The starting design is a 77-residue minibinder that lays two helices against a response regulator transcription factor from a Paceibacterota bacterium, possibly a single domain of that protein.

Target: MKKIMIIEDDKELQEMYKINFELAGYKVFQEMDGLEGISTIVDKKPDVILLDINMPNMDGFEFLKVMKNNTSINIPVIVCSDMSDKKTYDKSIEAGAISFLLKVDYSGKELVEKVDRIIKGIDL

Starting design: MAGERLRRIVRIMAKAIARAIRRILRRLRRHHHHGSEESEEEIAEDIEFLPFYVEVFYFLVLEELKKEEEEEEEEEE

In silico complex, binder last:
């Protein structure tokens, strides 16, 4: 069973993501900010992290830097964003995200399919 | 409030470390009584991940201190 951690402060999006990933057989862990996400990574040991780039208590770039700069854990982080601009994309990739997905491009089902392909190494 | 974010980092990271240690102790007690080899692998994995919290705590503290220094420099202009 694949494990995904979803770091997102919008409760309606969190519920939509949970439903779709659970239907696809994922175990879903949900956090409302990046610092809480960091605190539970070892306990939950997710296979992939879906990260909203803008969060109130720790922005997504800070979370990415934490995941890139540590020497202990190598969990792929997929960034999901409301808006596509070159600066946000470039910063996400520089900070270590393996992919950058625009929220408007994917339904819940399409997002799950894209994430699955990314972690299998088929897609970017 | 000076130091509020730093106190939150300390509080959350200290709780995470304490929880990880308690889980390791609980599994060590079960392994000692039952001798399961699979439990031994879980214990070793948990121990190997403890440095993650220490590394992250160090990084977050340094980043927060840099932010405070930058804010002080901007205010003094």

The binder's first helix rests Ile12, Met13 and Ala16 on target Leu35, Ile38 and Ser39, while its Arg5, Arg8 and Arg23 pair with target Glu62, Asp33 and Asp43. The second helix spreads Phe49, Phe52, Tyr53, Val56 and Phe59 over a largely hydrophobic surface that includes target Ile38, Val42, Val66 and Ile73. Binder Glu55 hydrogen-bonds to the target loop at Thr71 and Ser72.

All structures and outcomes here come from prediction, and none has been confirmed by experiment. Every change is made in the binder, and each design is compared with the baseline, the best design so far.

Problem: What do p.Ala16Asn and p.Arg23Phe, both in the first helix, do to the starting design?

Solution: The design is inferior by the score and is set aside. Ala16 fits against target Ser39 and Arg23 pairs with target Asp43, but the variant cannot be placed reliably. Crowding by asparagine or loss of the positive charge could be responsible.

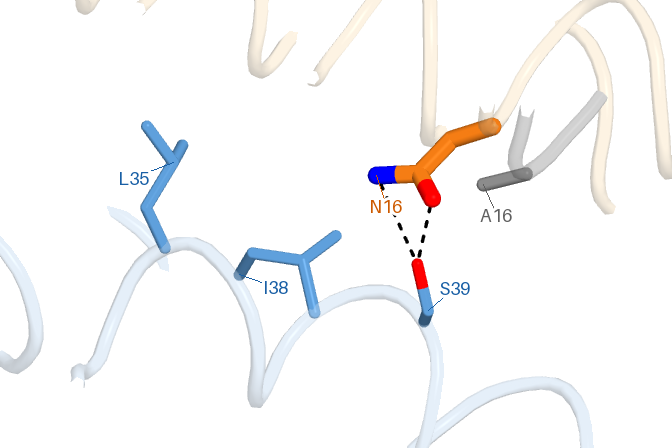
The p.Ala16Asn change near target Leu35, Ile38 and Ser39, with the old side chain gray, the new one orange and target residues blue. These views use one predicted model apiece and draw its polar contacts as dashes; only those that persist from model to model count as bonds in the text.

Problem: How does p.Phe52Pro, in the second helix, fare?

Solution: It is predicted to be damaging. Phe52 lies among target Ile38, Ile41, Met67, Asn70 and Ile73, and with proline no dependable binding mode emerges. Proline removes the aromatic ring and lacks the backbone hydrogen-bond donor that helices use, so both packing and helix shape may suffer.

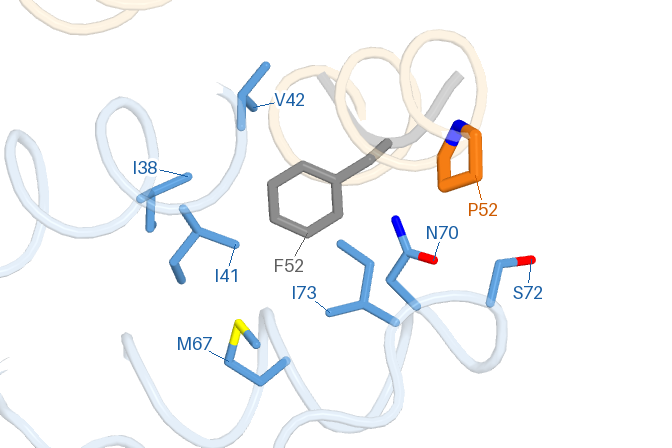
The p.Phe52Pro change beside target Ile38, Ile41, Met67 and Ile73.

Problem: What follows from pairing p.Ile9Leu with p.Arg23Glu?

Solution: The pair is expected to reduce affinity. Ile9 only grazes target Leu35, whereas Arg23 forms a salt bridge with target Asp43. The variant's placement is uncertain, but an acid facing another acid is a plausible cause.

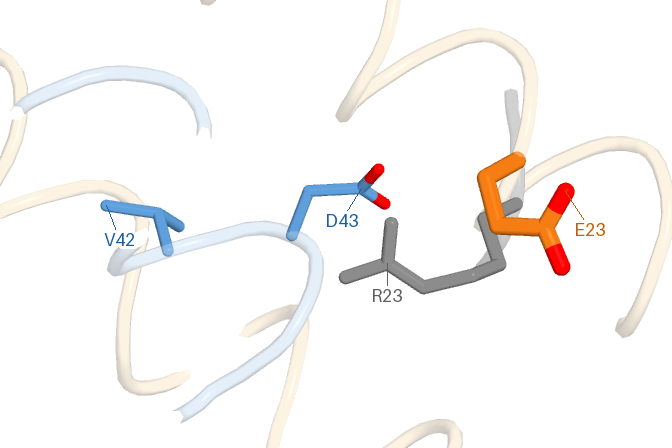
The p.Arg23Glu change near target Val42 and Asp43.

Problem: What happens with p.Arg8Gln and p.Leu60Lys, one in each helix?

Solution: The modelled interface deteriorates, and the binder's position becomes doubtful. In the baseline, Arg8 pairs with target Asp33 and leans on Leu35, while binder Leu60 meets target Val66. Glutamine cannot form that salt bridge, and lysine brings charge to a hydrophobic contact. Either could matter.

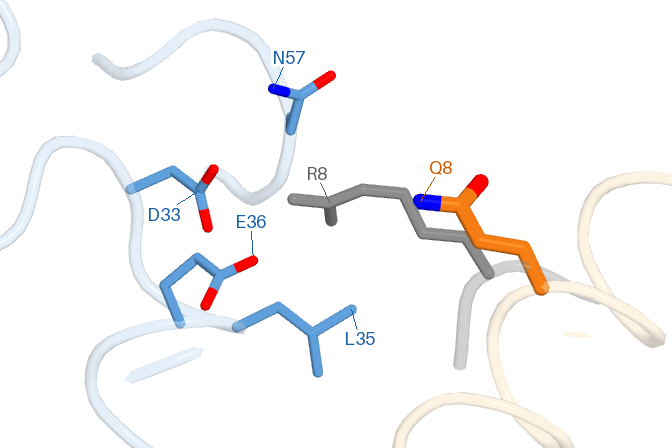
The p.Arg8Gln change near target Asp33 and Leu35, with the variant superimposed on the baseline's pose.

Problem: What is the effect of p.Ala16Gly alone?

Solution: It is predicted to be tolerated, with no clear gain, so alanine stays. Without the methyl group, contact with target Ser39 becomes faint. Binder Arg19 loses its hydrogen bond to the Ser39 backbone, while binder Arg23 gains one to the backbone of target Val42. Such small shifts may offset each other.

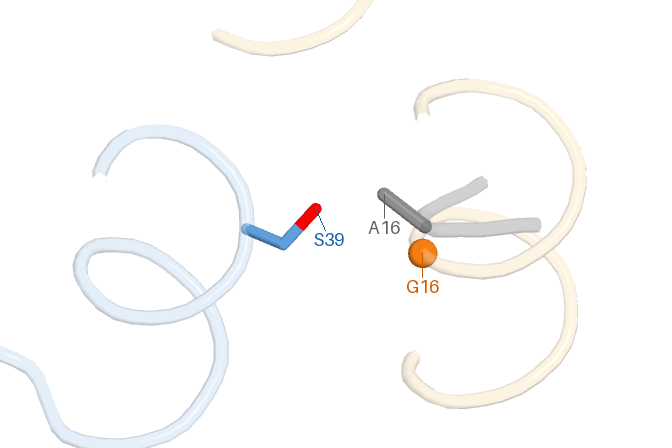
The p.Ala16Gly change opposite target Ser39.

Problem: How do p.Arg8Thr and p.Phe59Trp perform together?

Solution: By the score, this design is inferior. No trustworthy arrangement is found, so the explanation is tentative. Threonine gives up Arg8's salt bridge with target Asp33, and tryptophan may be too large where Phe59 rests on target Lys65, Val66 and Asn69.

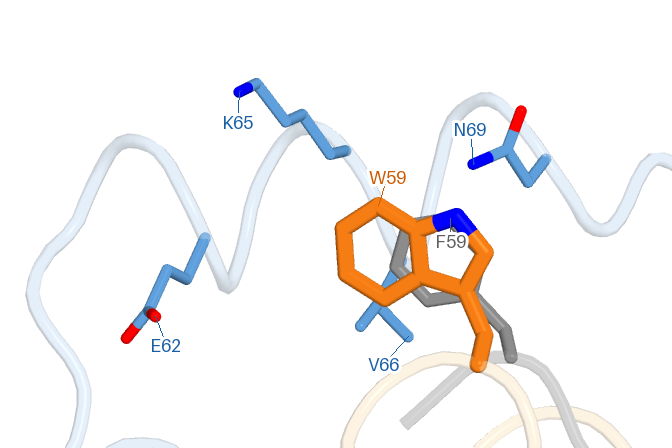
The p.Phe59Trp change beside target Glu62, Lys65, Val66 and Asn69.

Problem: What comes of p.Tyr53Leu with p.Phe59Tyr, both in the second helix?

Solution: The modelled interface improves, and both changes enter the baseline. Leu53 keeps the contact with target Val42 but gives up tyrosine's packing and backbone hydrogen bond at target Ser39. Tyr59 rests on target Val66 alone. Elsewhere, binder Met13 reaches target Leu35 and binder Phe49 reaches target Ile41. A smaller residue at 53 may let the helices settle better, although neither change is tested separately.

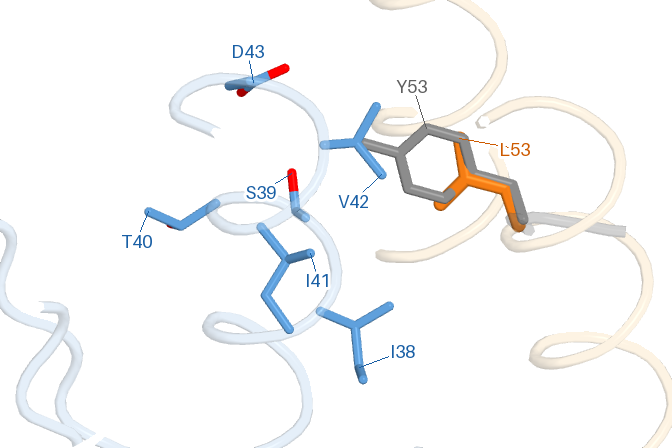
The p.Tyr53Leu change near target Ile38, Ser39 and Val42.

Problem: What results from combining p.Arg8Val, p.Phe49Tyr and p.Leu53Tyr?

Solution: The combination is predicted to be damaging and yields no reliable complex. Valine cannot pair with target Asp33. Tyrosine at 49 adds a hydroxyl to a ring lying on target Ile41, Val42, Lys45 and Ile73, and tyrosine at 53 restores bulk beside Val42. Their individual effects cannot be separated.

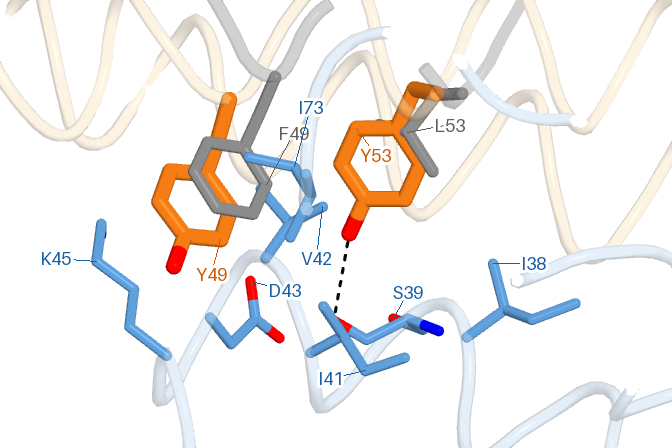
The p.Phe49Tyr and p.Leu53Tyr changes near target Ser39, Val42, Lys45 and Ile73.

Problem: How does the binder respond to p.Met13Leu and p.Glu48Asn?

Solution: These changes are expected to enhance affinity, and both are kept. Leu13 covers target Leu35 and Ile38, as methionine does, but with a less flexible side chain. Glu48 has no consistent partner, whereas Asn48 brushes target Ser72 and Ile73. A better hydrophobic fit or a neutral residue beside that loop could account for the gain.

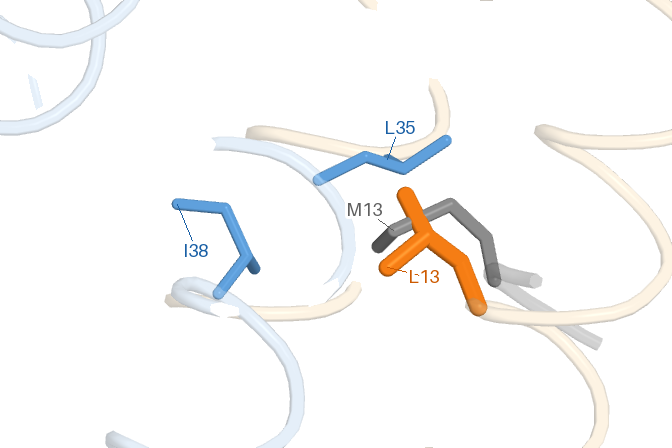
The p.Met13Leu change against target Leu35 and Ile38.

Problem: What does the charge reversal p.Arg5Glu do near the start of the first helix?

Solution: The design is about level by the score, and the baseline stands. Arg5's salt bridge with target Glu62 and hydrogen bond to the Asn57 backbone disappear, and Glu5 finds no lasting partner. Binder Tyr59 now packs against target Glu62 and hydrogen-bonds to it, which may compensate.

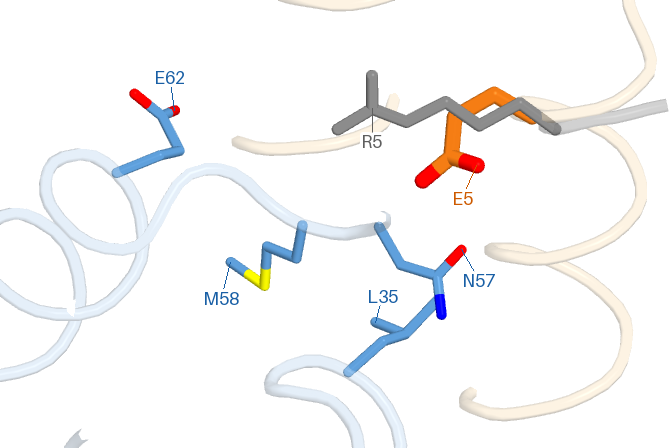
The p.Arg5Glu change near target Asn57 and Glu62.

Problem: What happens when p.Arg5Ala and p.Phe49Gly shorten two side chains?

Solution: The modelled interface deteriorates. Ala5 loses the links to target Asn57 and Glu62. Gly49 retains only faint contact with target Val42 and Ile73, and binder Glu55 loses its hydrogen bonds to target Thr71. Since replacing Arg5 alone is tolerated, the missing ring is the likelier cause, perhaps compounded by glycine loosening the helix.

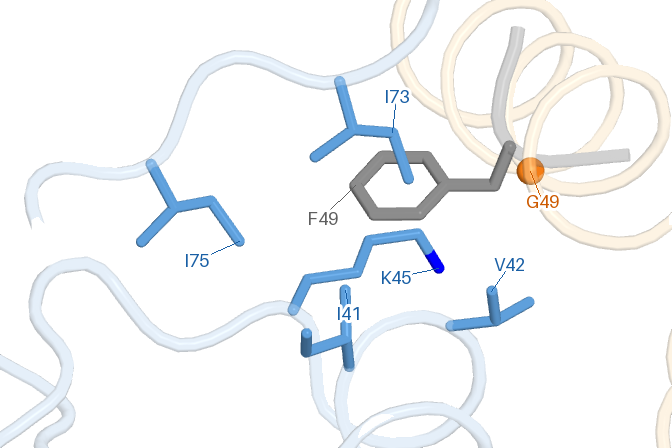
The p.Phe49Gly change beside target Ile41, Val42, Lys45 and Ile73.

Problem: What do p.Arg5Glu and p.Ala16Gly do in combination?

Solution: Together they are predicted to be severely damaging, although each is tolerated alone (p.Ala16Gly on an earlier baseline). Glu5 abandons target Asn57 and Glu62 and just skims Leu35, while Gly16 scarcely meets target Ser39. Weakening the first helix in two places may be too much, but these contacts do not explain so large a drop.

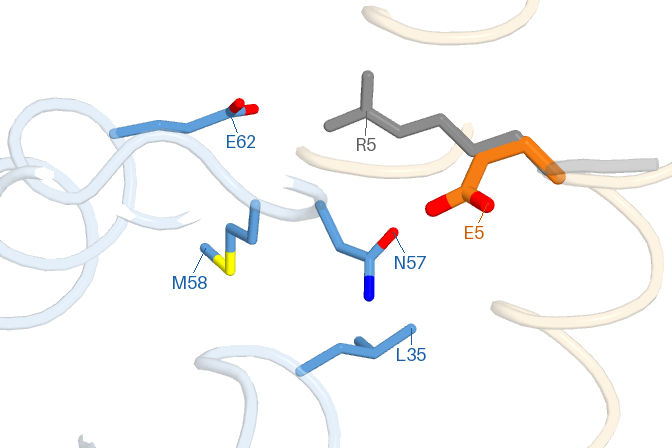
The p.Arg5Glu change near target Leu35, Asn57 and Glu62.

Problem: How do p.Leu53Val and p.Tyr59Arg affect the design?

Solution: They are expected to reduce affinity sharply, and the binder has no well-defined position. Leu53 and Tyr59 cover target Val42 and Val66, respectively. Valine is shorter than leucine and less suited to a helix, while arginine replaces a ring with a charge near target Lys65. Either may undermine the packing.

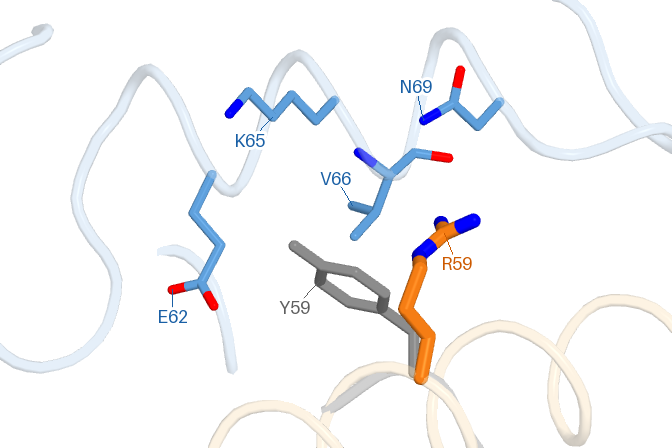
The p.Tyr59Arg change near target Glu62, Lys65 and Val66, with the variant superimposed on the baseline's pose.

Problem: What does the single hydroxyl added by p.Phe52Tyr do?

Solution: The design is far inferior by the score. Both rings contact target Ile38, Ile41, Val42, Met67, Asn70 and Ile73, so the neighbours alone do not explain the result. A reasonable inference is that this mostly hydrophobic pocket cannot accommodate or satisfy a polar hydroxyl.

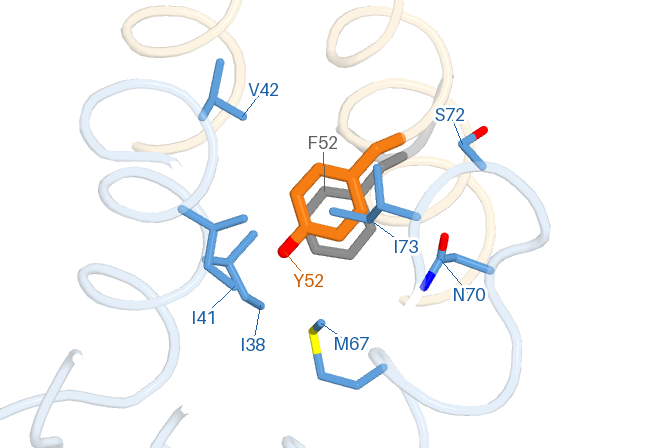
The p.Phe52Tyr change among target Ile38, Ile41, Val42, Met67, Asn70 and Ile73.

Problem: What is the outcome of p.Pro51Ile in the second helix?

Solution: It is predicted to be advantageous and joins the baseline. Proline hardly reaches target Ser72, but isoleucine packs against it. Binder Asn48 also gains packing and a backbone hydrogen bond with Ser72, though binder Arg5 loses its bond to target Asn57. Removing proline may regularize the helix while giving the target loop more surface to rest on.

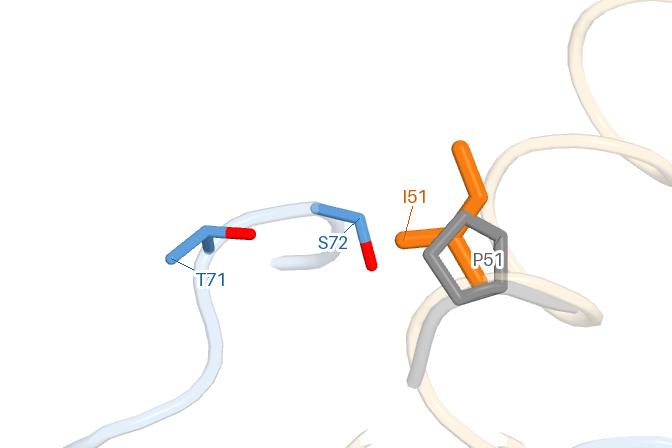
The p.Pro51Ile change beside target Thr71 and Ser72.

Problem: How does p.Phe52Tyr fare on this baseline when accompanied by p.Ala20Asn?

Solution: The pair is expected to reduce affinity and is dropped. Asn20 sits more closely on target Val42 than alanine does, but binder Ala16 loses target Ser39. Tyr52 keeps the same pocket neighbours, yet lacks Phe52's backbone hydrogen bond to target Ser72. The earlier tyrosine result makes position 52 the main suspect.

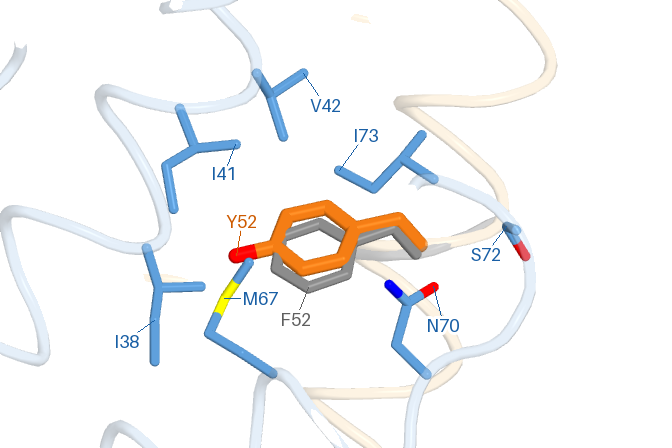
The p.Phe52Tyr change near target Ile38, Met67, Ser72 and Ile73.

Problem: What follows from p.Phe49Gly, p.Ile51Pro and p.Glu55Asn together?

Solution: The modelled interface deteriorates greatly. Phe49 spans target Ile41, Val42, Lys45, Ile73 and Ile75, whereas glycine only grazes Val42. Proline gives up the packing on target Ser72, and the shorter Asn55 loses glutamate's hydrogen bonds to target Thr71. All three loosen the hold on the same target loop, probably alongside some loss of helix stability.

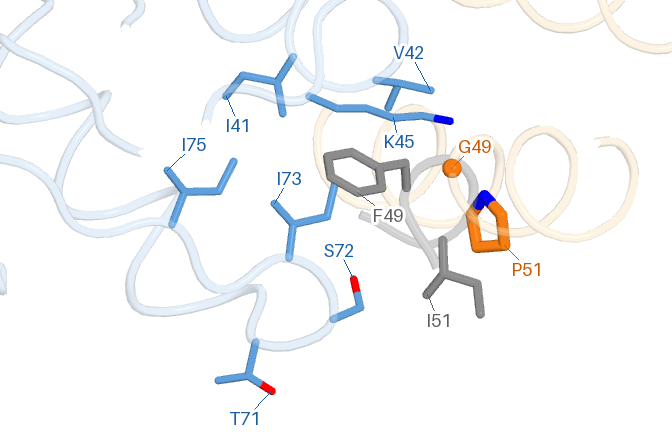
The p.Phe49Gly and p.Ile51Pro changes near target Val42, Ser72, Ile73 and Ile75.

Problem: What do the charge-preserving changes p.Arg5Lys, p.Asp46Glu and p.Lys67Arg do?

Solution: The design is superior by the score, and all three are carried forward. Lys5 gives up the salt bridge with target Glu62 and lightly meets Asn57. Glu46 retains the pairing with target Lys45, and Arg67 now brushes target Glu62. Binder Leu60 also packs on Glu62, and binder Arg27 no longer sits close to the like charge of target Lys45. That relief may help, as may glutamate's greater helix preference, but no single change can be credited.

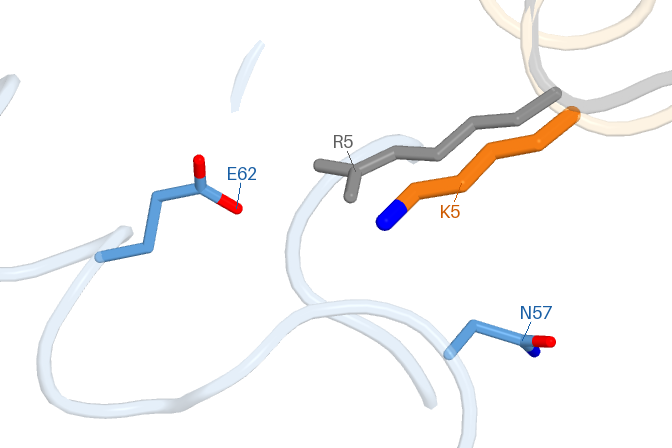
The p.Arg5Lys change near target Asn57 and Glu62.

Problem: What happens with p.Ile12Leu and p.Ala20Thr in the first helix?

Solution: They are predicted to be damaging, so the baseline is retained. Leu12 keeps target Leu35 but loses Glu36, and Thr20 meets target Val42 as faintly as alanine does. Binder Leu13 shifts from target Ile38 toward Ser39, and binder Phe49 loses target Ile75. A new salt bridge between binder Arg8 and target Glu36 apparently does not offset the altered packing.

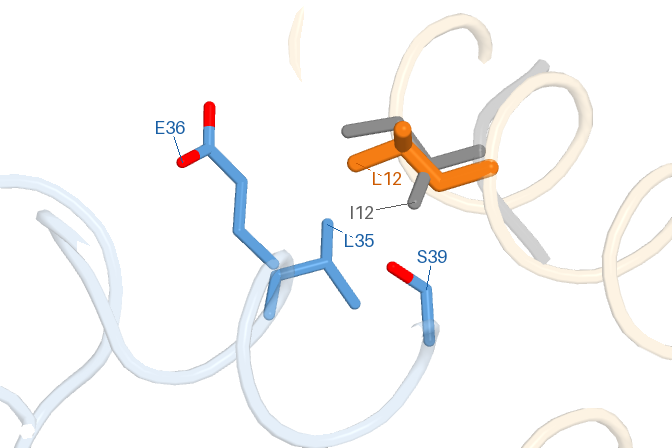
The p.Ile12Leu change beside target Leu35, Glu36 and Ser39.

The best design overall carries p.Arg5Lys, p.Met13Leu, p.Asp46Glu, p.Glu48Asn, p.Pro51Ile, p.Tyr53Leu, p.Phe59Tyr and p.Lys67Arg. It is far superior to the start by the score, and its interface is predicted with confidence.

Final design: MAGEKLRRIVRILAKAIARAIRRILRRLRRHHHHGSEESEEEIAEEINFLIFLVEVFYYLVLEELKREEEEEEEEEE

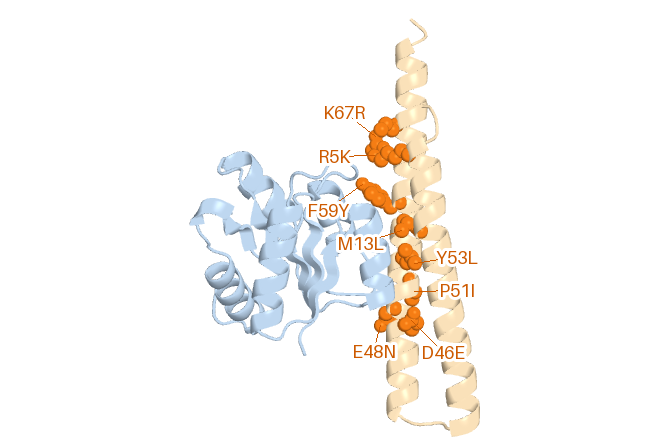
The whole final complex, with the target pale blue, the binder pale orange and side chains that differ from the start shown as orange spheres.

Against this target, the predictions favor a hydrophobic centre built on binder Phe52 and Phe49, covering target Ile38, Ile41, Val42, Met67 and Ile73. The evidence is clearest at 52, where proline and tyrosine each fare poorly alone. Binder Leu53 and Tyr59, favored as a pair, extend the cover over target Val42 and Val66, while Ile12, Leu13 and a small Ala16 suit target Leu35, Ile38 and Ser39.

Around that centre, the predictions favor binder Ile51 against target Ser72, with Asn48 beside it and Glu55 reaching target Thr71. They also favor keeping binder Arg8 and Arg23 opposite target Asp33 and Asp43, and an acid at binder 46 opposite target Lys45, although these positions are only tested alongside other changes. The salt bridge from binder position 5 appears dispensable. They argue against proline at 51 or 52, glycine at 49, a hydroxyl on the ring at 52, and assuming that two separately tolerated changes will be tolerated together.